# Side-chain requirements of a nanobody interface on FraH

A phenylalanine in the last strand of the cyanobacterial protein FraH lay amid the hydrophobic residues of the site examined here. All structures and binding outcomes were predicted by computation, and none was measured.

Target sequence: MEMPQGLEIIHIGKPNEQIPPDLDVSGLPDADVVSRIHADIRNEAGIFYIEDVGSSNGTYINYNALSPGNRHRLRPGDRISLGKGDLVTFIFQLS

Starting nanobody (VHH): QVQLVETGGGLVQAGGSLRLSCAASGNISGFNYMGWFRQAPGKQRELVAAINSGGSTNYADSVKGRFTISRDNTKGSVYLQMNSLKPEDTAVYYCAAGFPVLIILLYGYWGRGTQVTVSS

This is the structural model for those sequences.
């Protein structure tokens, strides 16, 4: 198994000095519930995984909490919510 | 902030037609993908149709040949022409805009939705 490349990690969050986000959600409504360093999407040979990397309010996949440190394999149509309350929500698709 | 506002929903008889419109406001430069999702009571929100900035389209199998998505490149507005409507098309329809990252697309900008009800 080859190590994932840094180019294949998408950092989700808000601007910060430590790990700038590739997907900056600060322009979305209710972004206050999202941590600056919230979640990563990792591409491993065309298979995408999401991991919560220490968020304050959690990451939810299809309404189920994703435990910190656990990875979820993303499939088209998966619902990703950053924080409780369904306030910041994405639907994952392949383009 | 970006806002997406849907119009055109309503009550229609089976076999009828509706045209949904989505107006985007705010800083929309960079919206490469826009689309329509729908959600019926008790069901998950599903993609209905999508269109990218280049005009390429994608449709759910359940609506192919009946629905047509289109885009006004100058305004960033998106339209969904819905023909031959069936009761199973009854849902709240949401306009959405997506963030393309490599080969993935995250739809994260959402309108408030417009109700479409198709009576038998």
């Amino acid at each position: 198994m080859e190590m994932p490349q840094g180019l294949e990690i998408i950092h989700i969050g808000k601007p910060n000095e430590q790990i700038p986000p590739d997907l900056d959600v600060s322009g979305l409504p209710d972004a206050d519930v999202v941590s600056r360093i919230h979640a990563d999407i990792r591409n491993e040979a065309g298979i995408f995984y999401i991991e919560d990397v220490g968020s304050s309010n959690g990451t939810y996949i299809n309404y189920n909490a994703l435990s910190p440190g656990n990875r979820h394999r993303l499939r088209p149509g998966d619902r990703i919510s950053l924080g409780k309350g369904d306030l910041v929500t994405f639907i994952f698709q392949l383009s | 902030q970006v806002q997406l506002v849907e119009t055109g929903g309503g009550l229609v008889q089976a076999g009828g037609s509706l045209r949904l419109s989505c107006a985007a406001s705010g800083n929309i430069s960079g919206f490469n993908y826009m689309g329509w999702f729908r959600q019926a009571p008790g069901k998950q929100r599903e993609l209905v149709a999508a269109i990218n900035s280049g005009g390429s389209t994608n449709y759910a199998d359940s609506v192919k040949g009946r629905f047509t998505i289109s885009r006004d490149n100058t305004k960033g507005s998106v339209y969904l022409q819905m023909n031959s409507l069936k009761p199973e098309d009854t849902a709240v329809y949401y306009c959405a805009a997506g963030f393309p990252v490599l080969i993935i697309l995250l739809y994260g900008y959402w309108g408030r939705g417009t109700q479409v009800t198709v009576s038998s």

Residues were numbered sequentially along each chain, without an antibody numbering scheme. In the starting model, the binder's CDR3 ran alongside the target's last strand, forming backbone hydrogen bonds with I91, Q93 and S95. Framework residues F37 and W110 of the binder rested against target I91. Each candidate was compared with the parent, the best design up to that point. All replacements were in the binder.

## The CDR3 strand and its hydrophobic face

The I103L/Y107T/Y109D variant was predicted to bind the target worse. In the parent, these CDR3 residues touched target F48, Q93 and L28, respectively, while I103 and Y107 also made backbone hydrogen bonds. The candidate could not be placed reliably. Losing two aromatic rings and bringing a charge near L28 may have contributed, but the effects were inseparable.

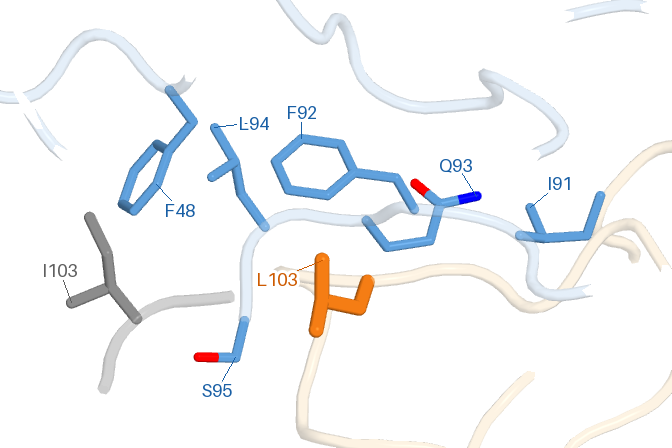
I103L is overlaid on the parent's pose near target F48, L94 and S95, with the old side chain gray, the new one orange and target residues blue. The close-ups each come from a single predicted structure, whose polar contacts are dashed; the text goes by what most predictions agree on, which may be fewer bonds.

The predicted binding outlook for I104L/L105Q/L106D was negative. Binder I104 had contacted target I10, I41, F48 and F92, L105 had paired with Q93, and L106 had met I41, F90 and F92. No dependable binding geometry emerged. Burying aspartate among nonpolar side chains is costly, making L106D a plausible but unproven cause.

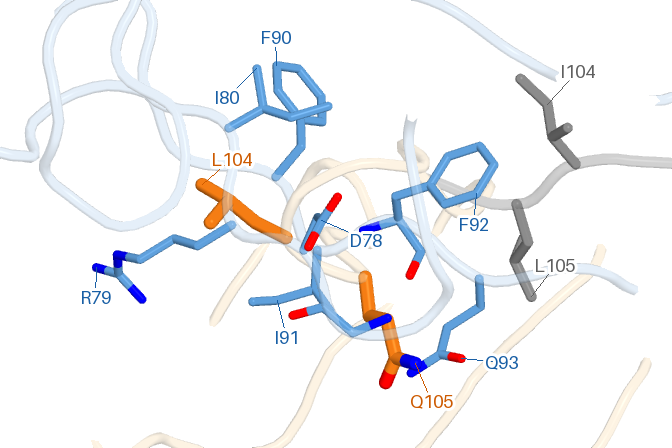
I104L and L105Q are overlaid on the parent's pose, with target I80, F90, F92 and Q93.

With L105M/Y107P, the binder was expected to bind less tightly. Both original residues hydrogen-bonded to the target backbone, at Q93 and I91, whereas the candidate's position was uncertain. Proline lacks an amide hydrogen and restricts the backbone, so it may have disrupted strand pairing.

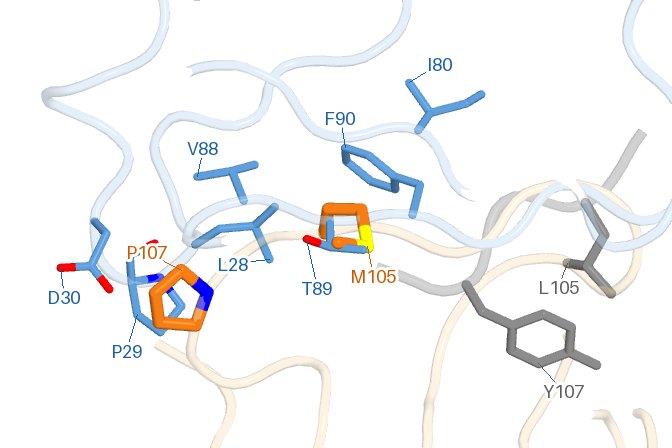
L105M and Y107P are overlaid on the parent's pose, with target L28, P29, T89 and F90.

For Y107V, predicted binding to the target was lower, and the complex was poorly defined. The tyrosine had paired with target I91 and lain against Q93. Valine can make the same backbone bonds, which suggested that the side chain mattered too.

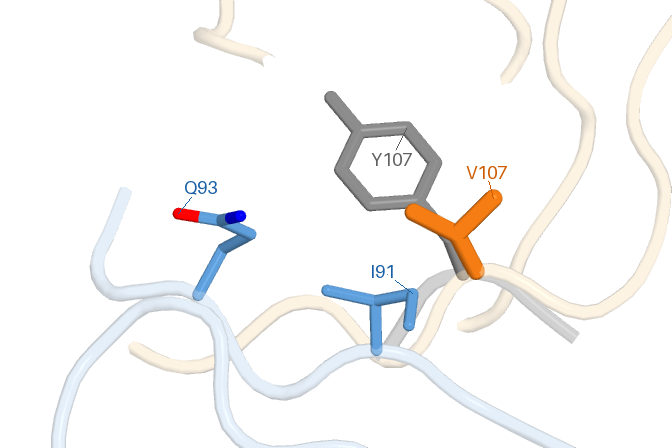
Y107V is shown with target I91 and Q93.

The I103V variant was predicted to bind about as well as the parent, which was retained. Valine kept the contact with target F48 and a hydrogen bond to S95, although the backbone-to-backbone bond was lost. This position apparently tolerated a smaller side chain.

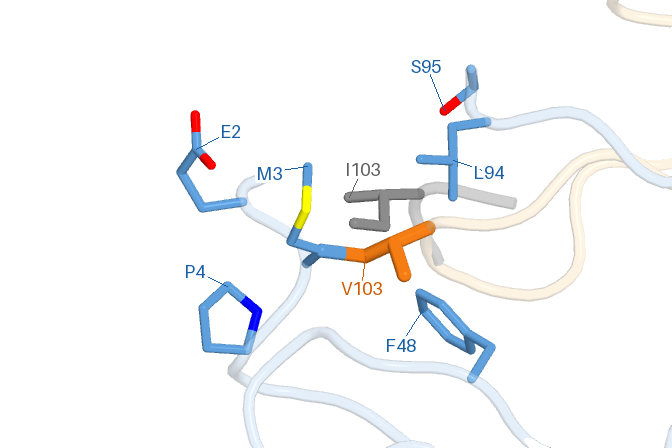
I103V is shown with target F48, L94 and S95.

The computed outlook for Y107I was unfavorable. The tyrosine's contacts with target I91 and Q93 gave way to an unresolved interface. Isoleucine is larger than valine but also branched and aliphatic, so hydrophobicity alone seemed insufficient here.

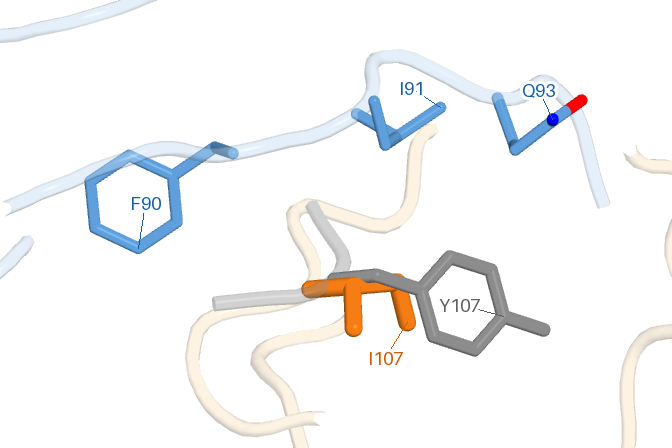
Y107I is shown with target F90, I91 and Q93.

With L105Y/G108I, weaker binding was expected, and no arrangement was well supported. Binder L105 had lain against target Q93, while G108 only grazed L28, T89 and F90. Both replacements added bulk, and either could have crowded the interface.

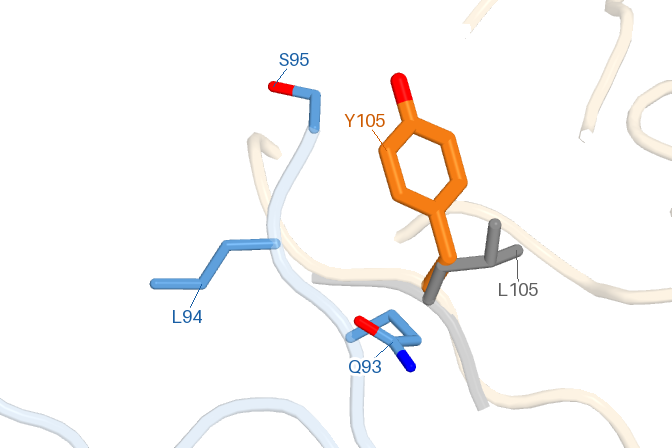
L105Y is shown with target Q93, L94 and S95.

For L106F/Y107N, modelled binding fell, and the new contacts could not be assigned. The candidate placed a rigid ring where leucine had fitted against target I41, F90 and F92, and a small amide where tyrosine had covered Q93. Either mismatch could have been responsible.

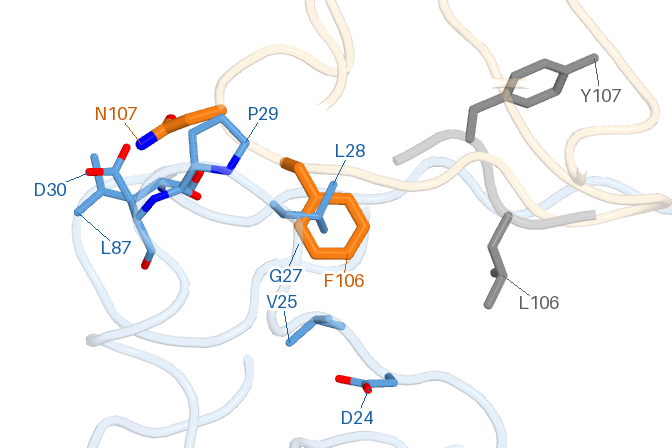
L106F and Y107N are overlaid on the parent's pose, with target G27, L28, P29 and L87.

The Y107R variant was predicted to bind worse and had no reliable placement. Arginine offered length and hydrogen-bond donors, but its flexible, charged side chain evidently did not substitute for the ring beside target Q93.

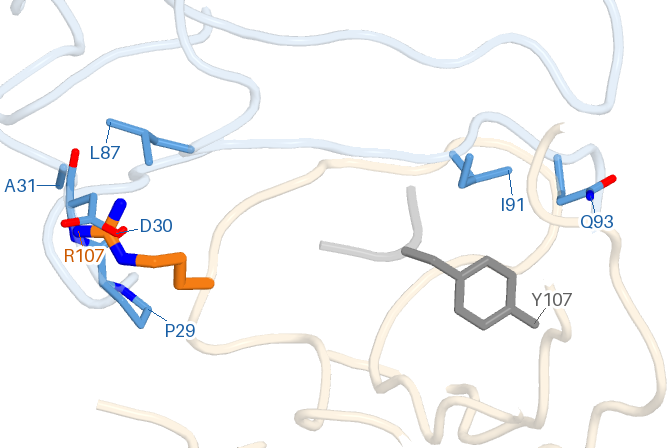
Y107R is overlaid on the parent's pose, with target P29, D30, I91 and Q93.

The predicted outlook for G108A was negative. Adding just a methyl group left the complex uncertain, although glycine had made only marginal contact with target L28, T89 and F90. The position may have lacked room, or required a backbone conformation that favors glycine.

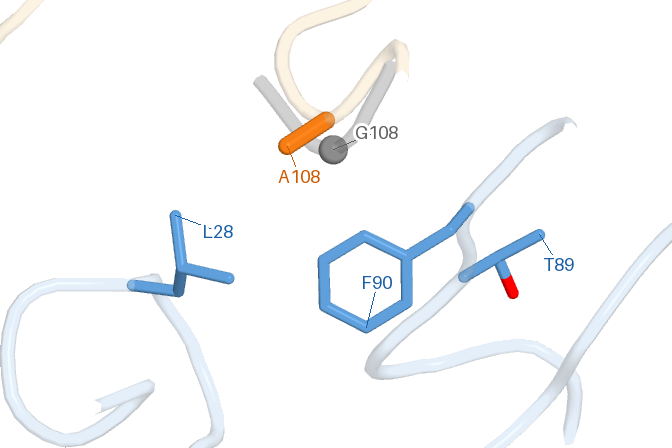
G108A is shown with target L28, T89 and F90.

With I104V/L105I, the binder was expected to bind far more tightly, and this candidate became the parent. V104 retained target I10, F48 and F92 but no longer reached I41. I105 preserved the backbone bond to Q93 while its side-chain contact moved to S95. Binder I103 additionally met target L94, and binder L106 met L23. Beta-branched residues favor extended strands, so the pair may have seated the loop better, though neither was tested alone.

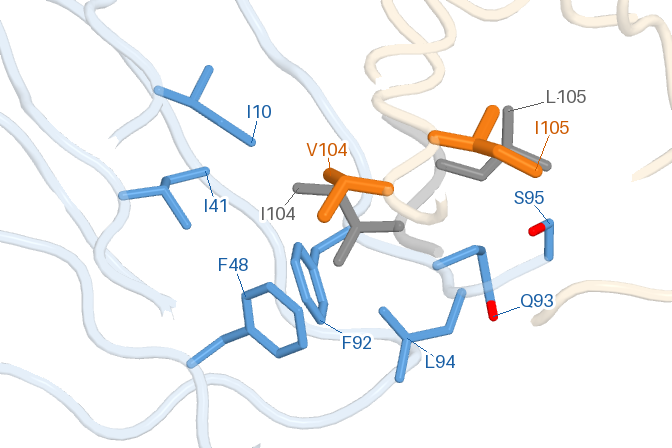
I104V and L105I are shown with target I10, I41, F48, F92, Q93 and S95.

For I103F/L106H/Y107F, predicted binding was far lower. The parent's contacts with target F48 and L94 at position 103, the hydrophobic cluster at 106 and Q93 at 107 could no longer be established. A polar histidine seemed poorly suited to that cluster, but the three effects could not be separated.

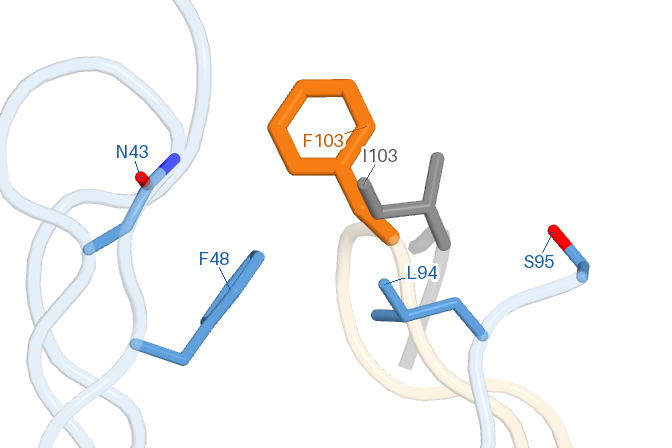
I103F is overlaid on the parent's pose, with target N43, F48, L94 and S95.

The L106I variant was predicted to bind far worse, without a settled geometry. Leucine had nestled against target L23, I41, F90 and F92. Its isomer is equally nonpolar but branches closer to the backbone, implying that this pocket selected for shape.

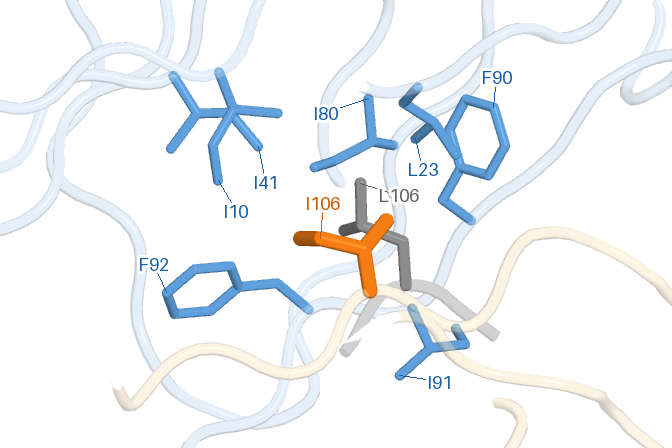
L106I is shown with target L23, I41, F90 and F92.

The computed outlook for Y107F was positive, and the replacement was carried forward. Phenylalanine kept the backbone bond to target I91 and the contact with Q93. Binder F31, in CDR1, gained contacts with target L23, L28 and F90, while binder F99 withdrew from L28 and F90. Together with the earlier replacements, this suggested that position 107 needed a ring but not a hydroxyl. The local contacts did not explain the gain.

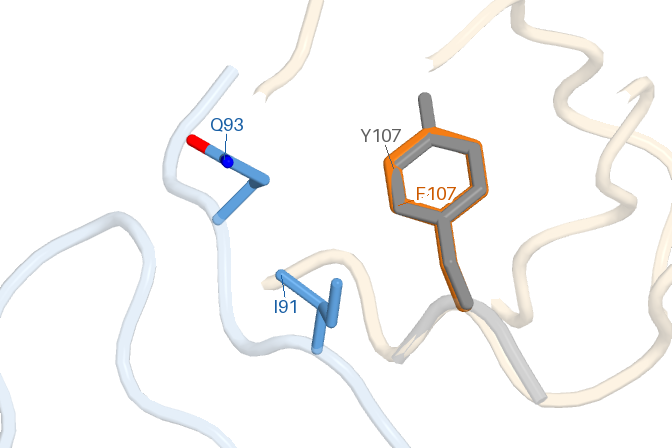
Y107F is shown with target I91 and Q93.

## The CDR3 tip and neighboring contacts

With V101I/I103T, the binder was expected to bind far less tightly. I101 extended beyond target I10 to D22 and L23. T103 kept the hydrogen bonds to S95 but lost F48 and L94, and binder F31 lost L23, L28 and F90. The added contacts at 101 apparently did not offset the hydrophobic contact lost elsewhere.

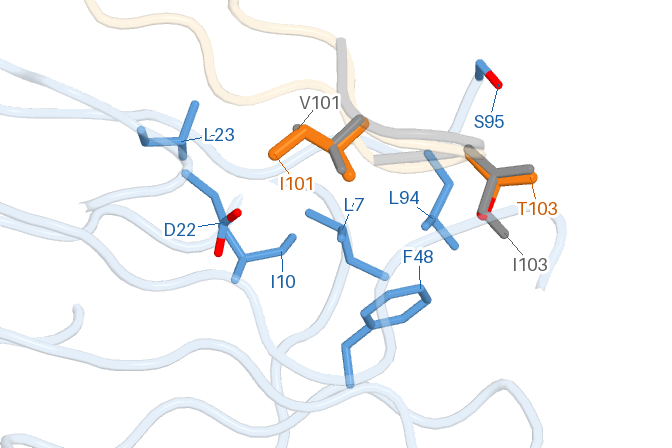
I103T and V101I are shown with target I10, D22, L23, F48, L94 and S95.

For V101I/F107R, modelled binding was much lower, and the interface was indeterminate. Binder V101 had touched target I10, and F107 had engaged I91 and Q93. The result agreed with that of arginine alone at 107, although V101I may also have contributed.

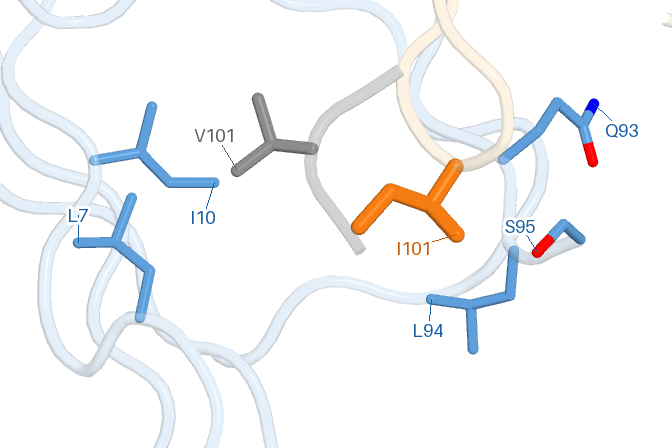
V101I is overlaid on the parent's pose, with target L7 and I10.

The F31Y/L102R/I103K variant was predicted to bind better and became the parent. Binder L102 had touched target G6 and L7. R102 instead formed a salt bridge with D22, hydrogen-bonded to the L7 backbone and lay against L7 and I10. K103 kept the bonds to S95 but gave up F48 and L94, Y31 retained only F90, and binder F99 lost its contact with D22. Arginine's long stem and charged tip suited this mixed surface, but no candidate isolated its contribution.

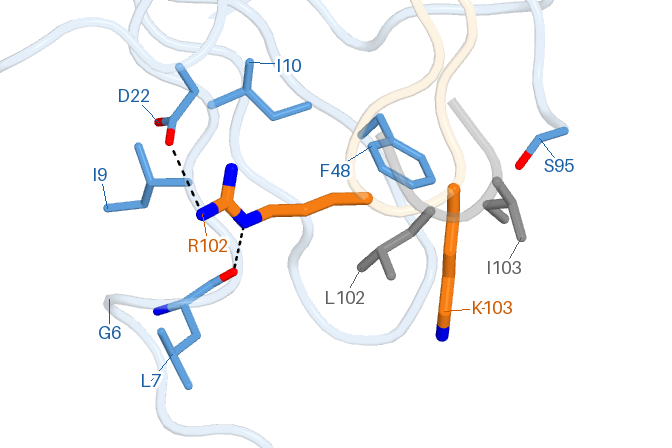
L102R and I103K are shown with target G6, L7, I10, D22, F48 and S95.

The predicted outlook for V101I/K103T was neutral, and the parent was kept. I101 again added target D22 and L23 to its I10 contact, and T103 preserved the S95 bonds. Binder R102 lost its salt bridge, its bond to L7 and its contact with I10. The new contacts may have compensated, or the salt bridge may have mattered little. Because the same residues at 101 and 103 had fared much worse earlier, their effect appeared to depend on context.

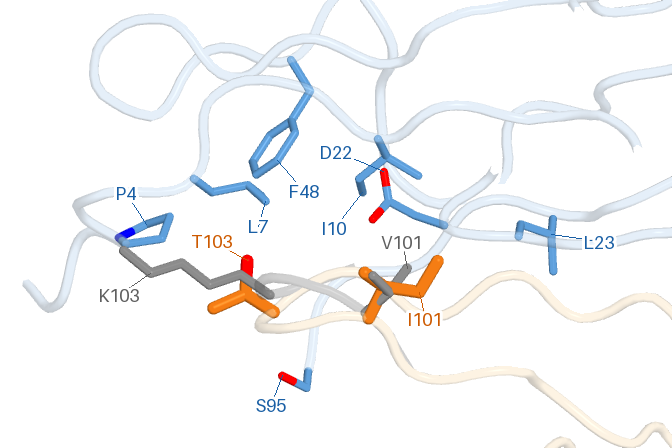
K103T and V101I are shown with target L7, I10, D22, L23, F48 and S95.

## The complete interface

The best design carried F31Y/L102R/I103K/I104V/L105I/Y107F. It was predicted to bind far better than the starting nanobody, and its interface was modelled with confidence.

Final sequence: QVQLVETGGGLVQAGGSLRLSCAASGNISGYNYMGWFRQAPGKQRELVAAINSGGSTNYADSVKGRFTISRDNTKGSVYLQMNSLKPEDTAVYYCAAGFPVRKVILFGYWGRGTQVTVSS

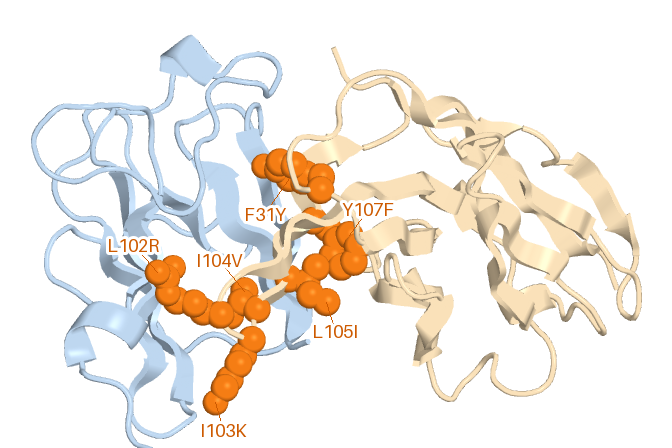
The whole final complex is shown with the target pale blue, the binder pale orange and side chains that differ from the start as orange spheres.

The predictions favored a CDR3 strand whose backbone bonded to target I91, Q93 and S95 through binder positions 107, 105 and 103. Its hydrophobic face was best served by valine at 104, against target I10, F48 and F92, combined with isoleucine at 105. Leucine was preferred at 106, against L23, I41, F90 and F92, followed by phenylalanine at 107 beside Q93 and glycine at 108. Binder F37, Y109 and W110 supplied flanking aromatic contacts with target I91 and L28.

The tip was more permissive. Position 103 accepted valine and, in some combinations, lysine or threonine. Arginine at 102 complemented target L7 and D22, though its salt bridge appeared dispensable. The predictions argued against non-aromatic residues at 107, added bulk at 108, and any tested departure from leucine at 106, even to isoleucine.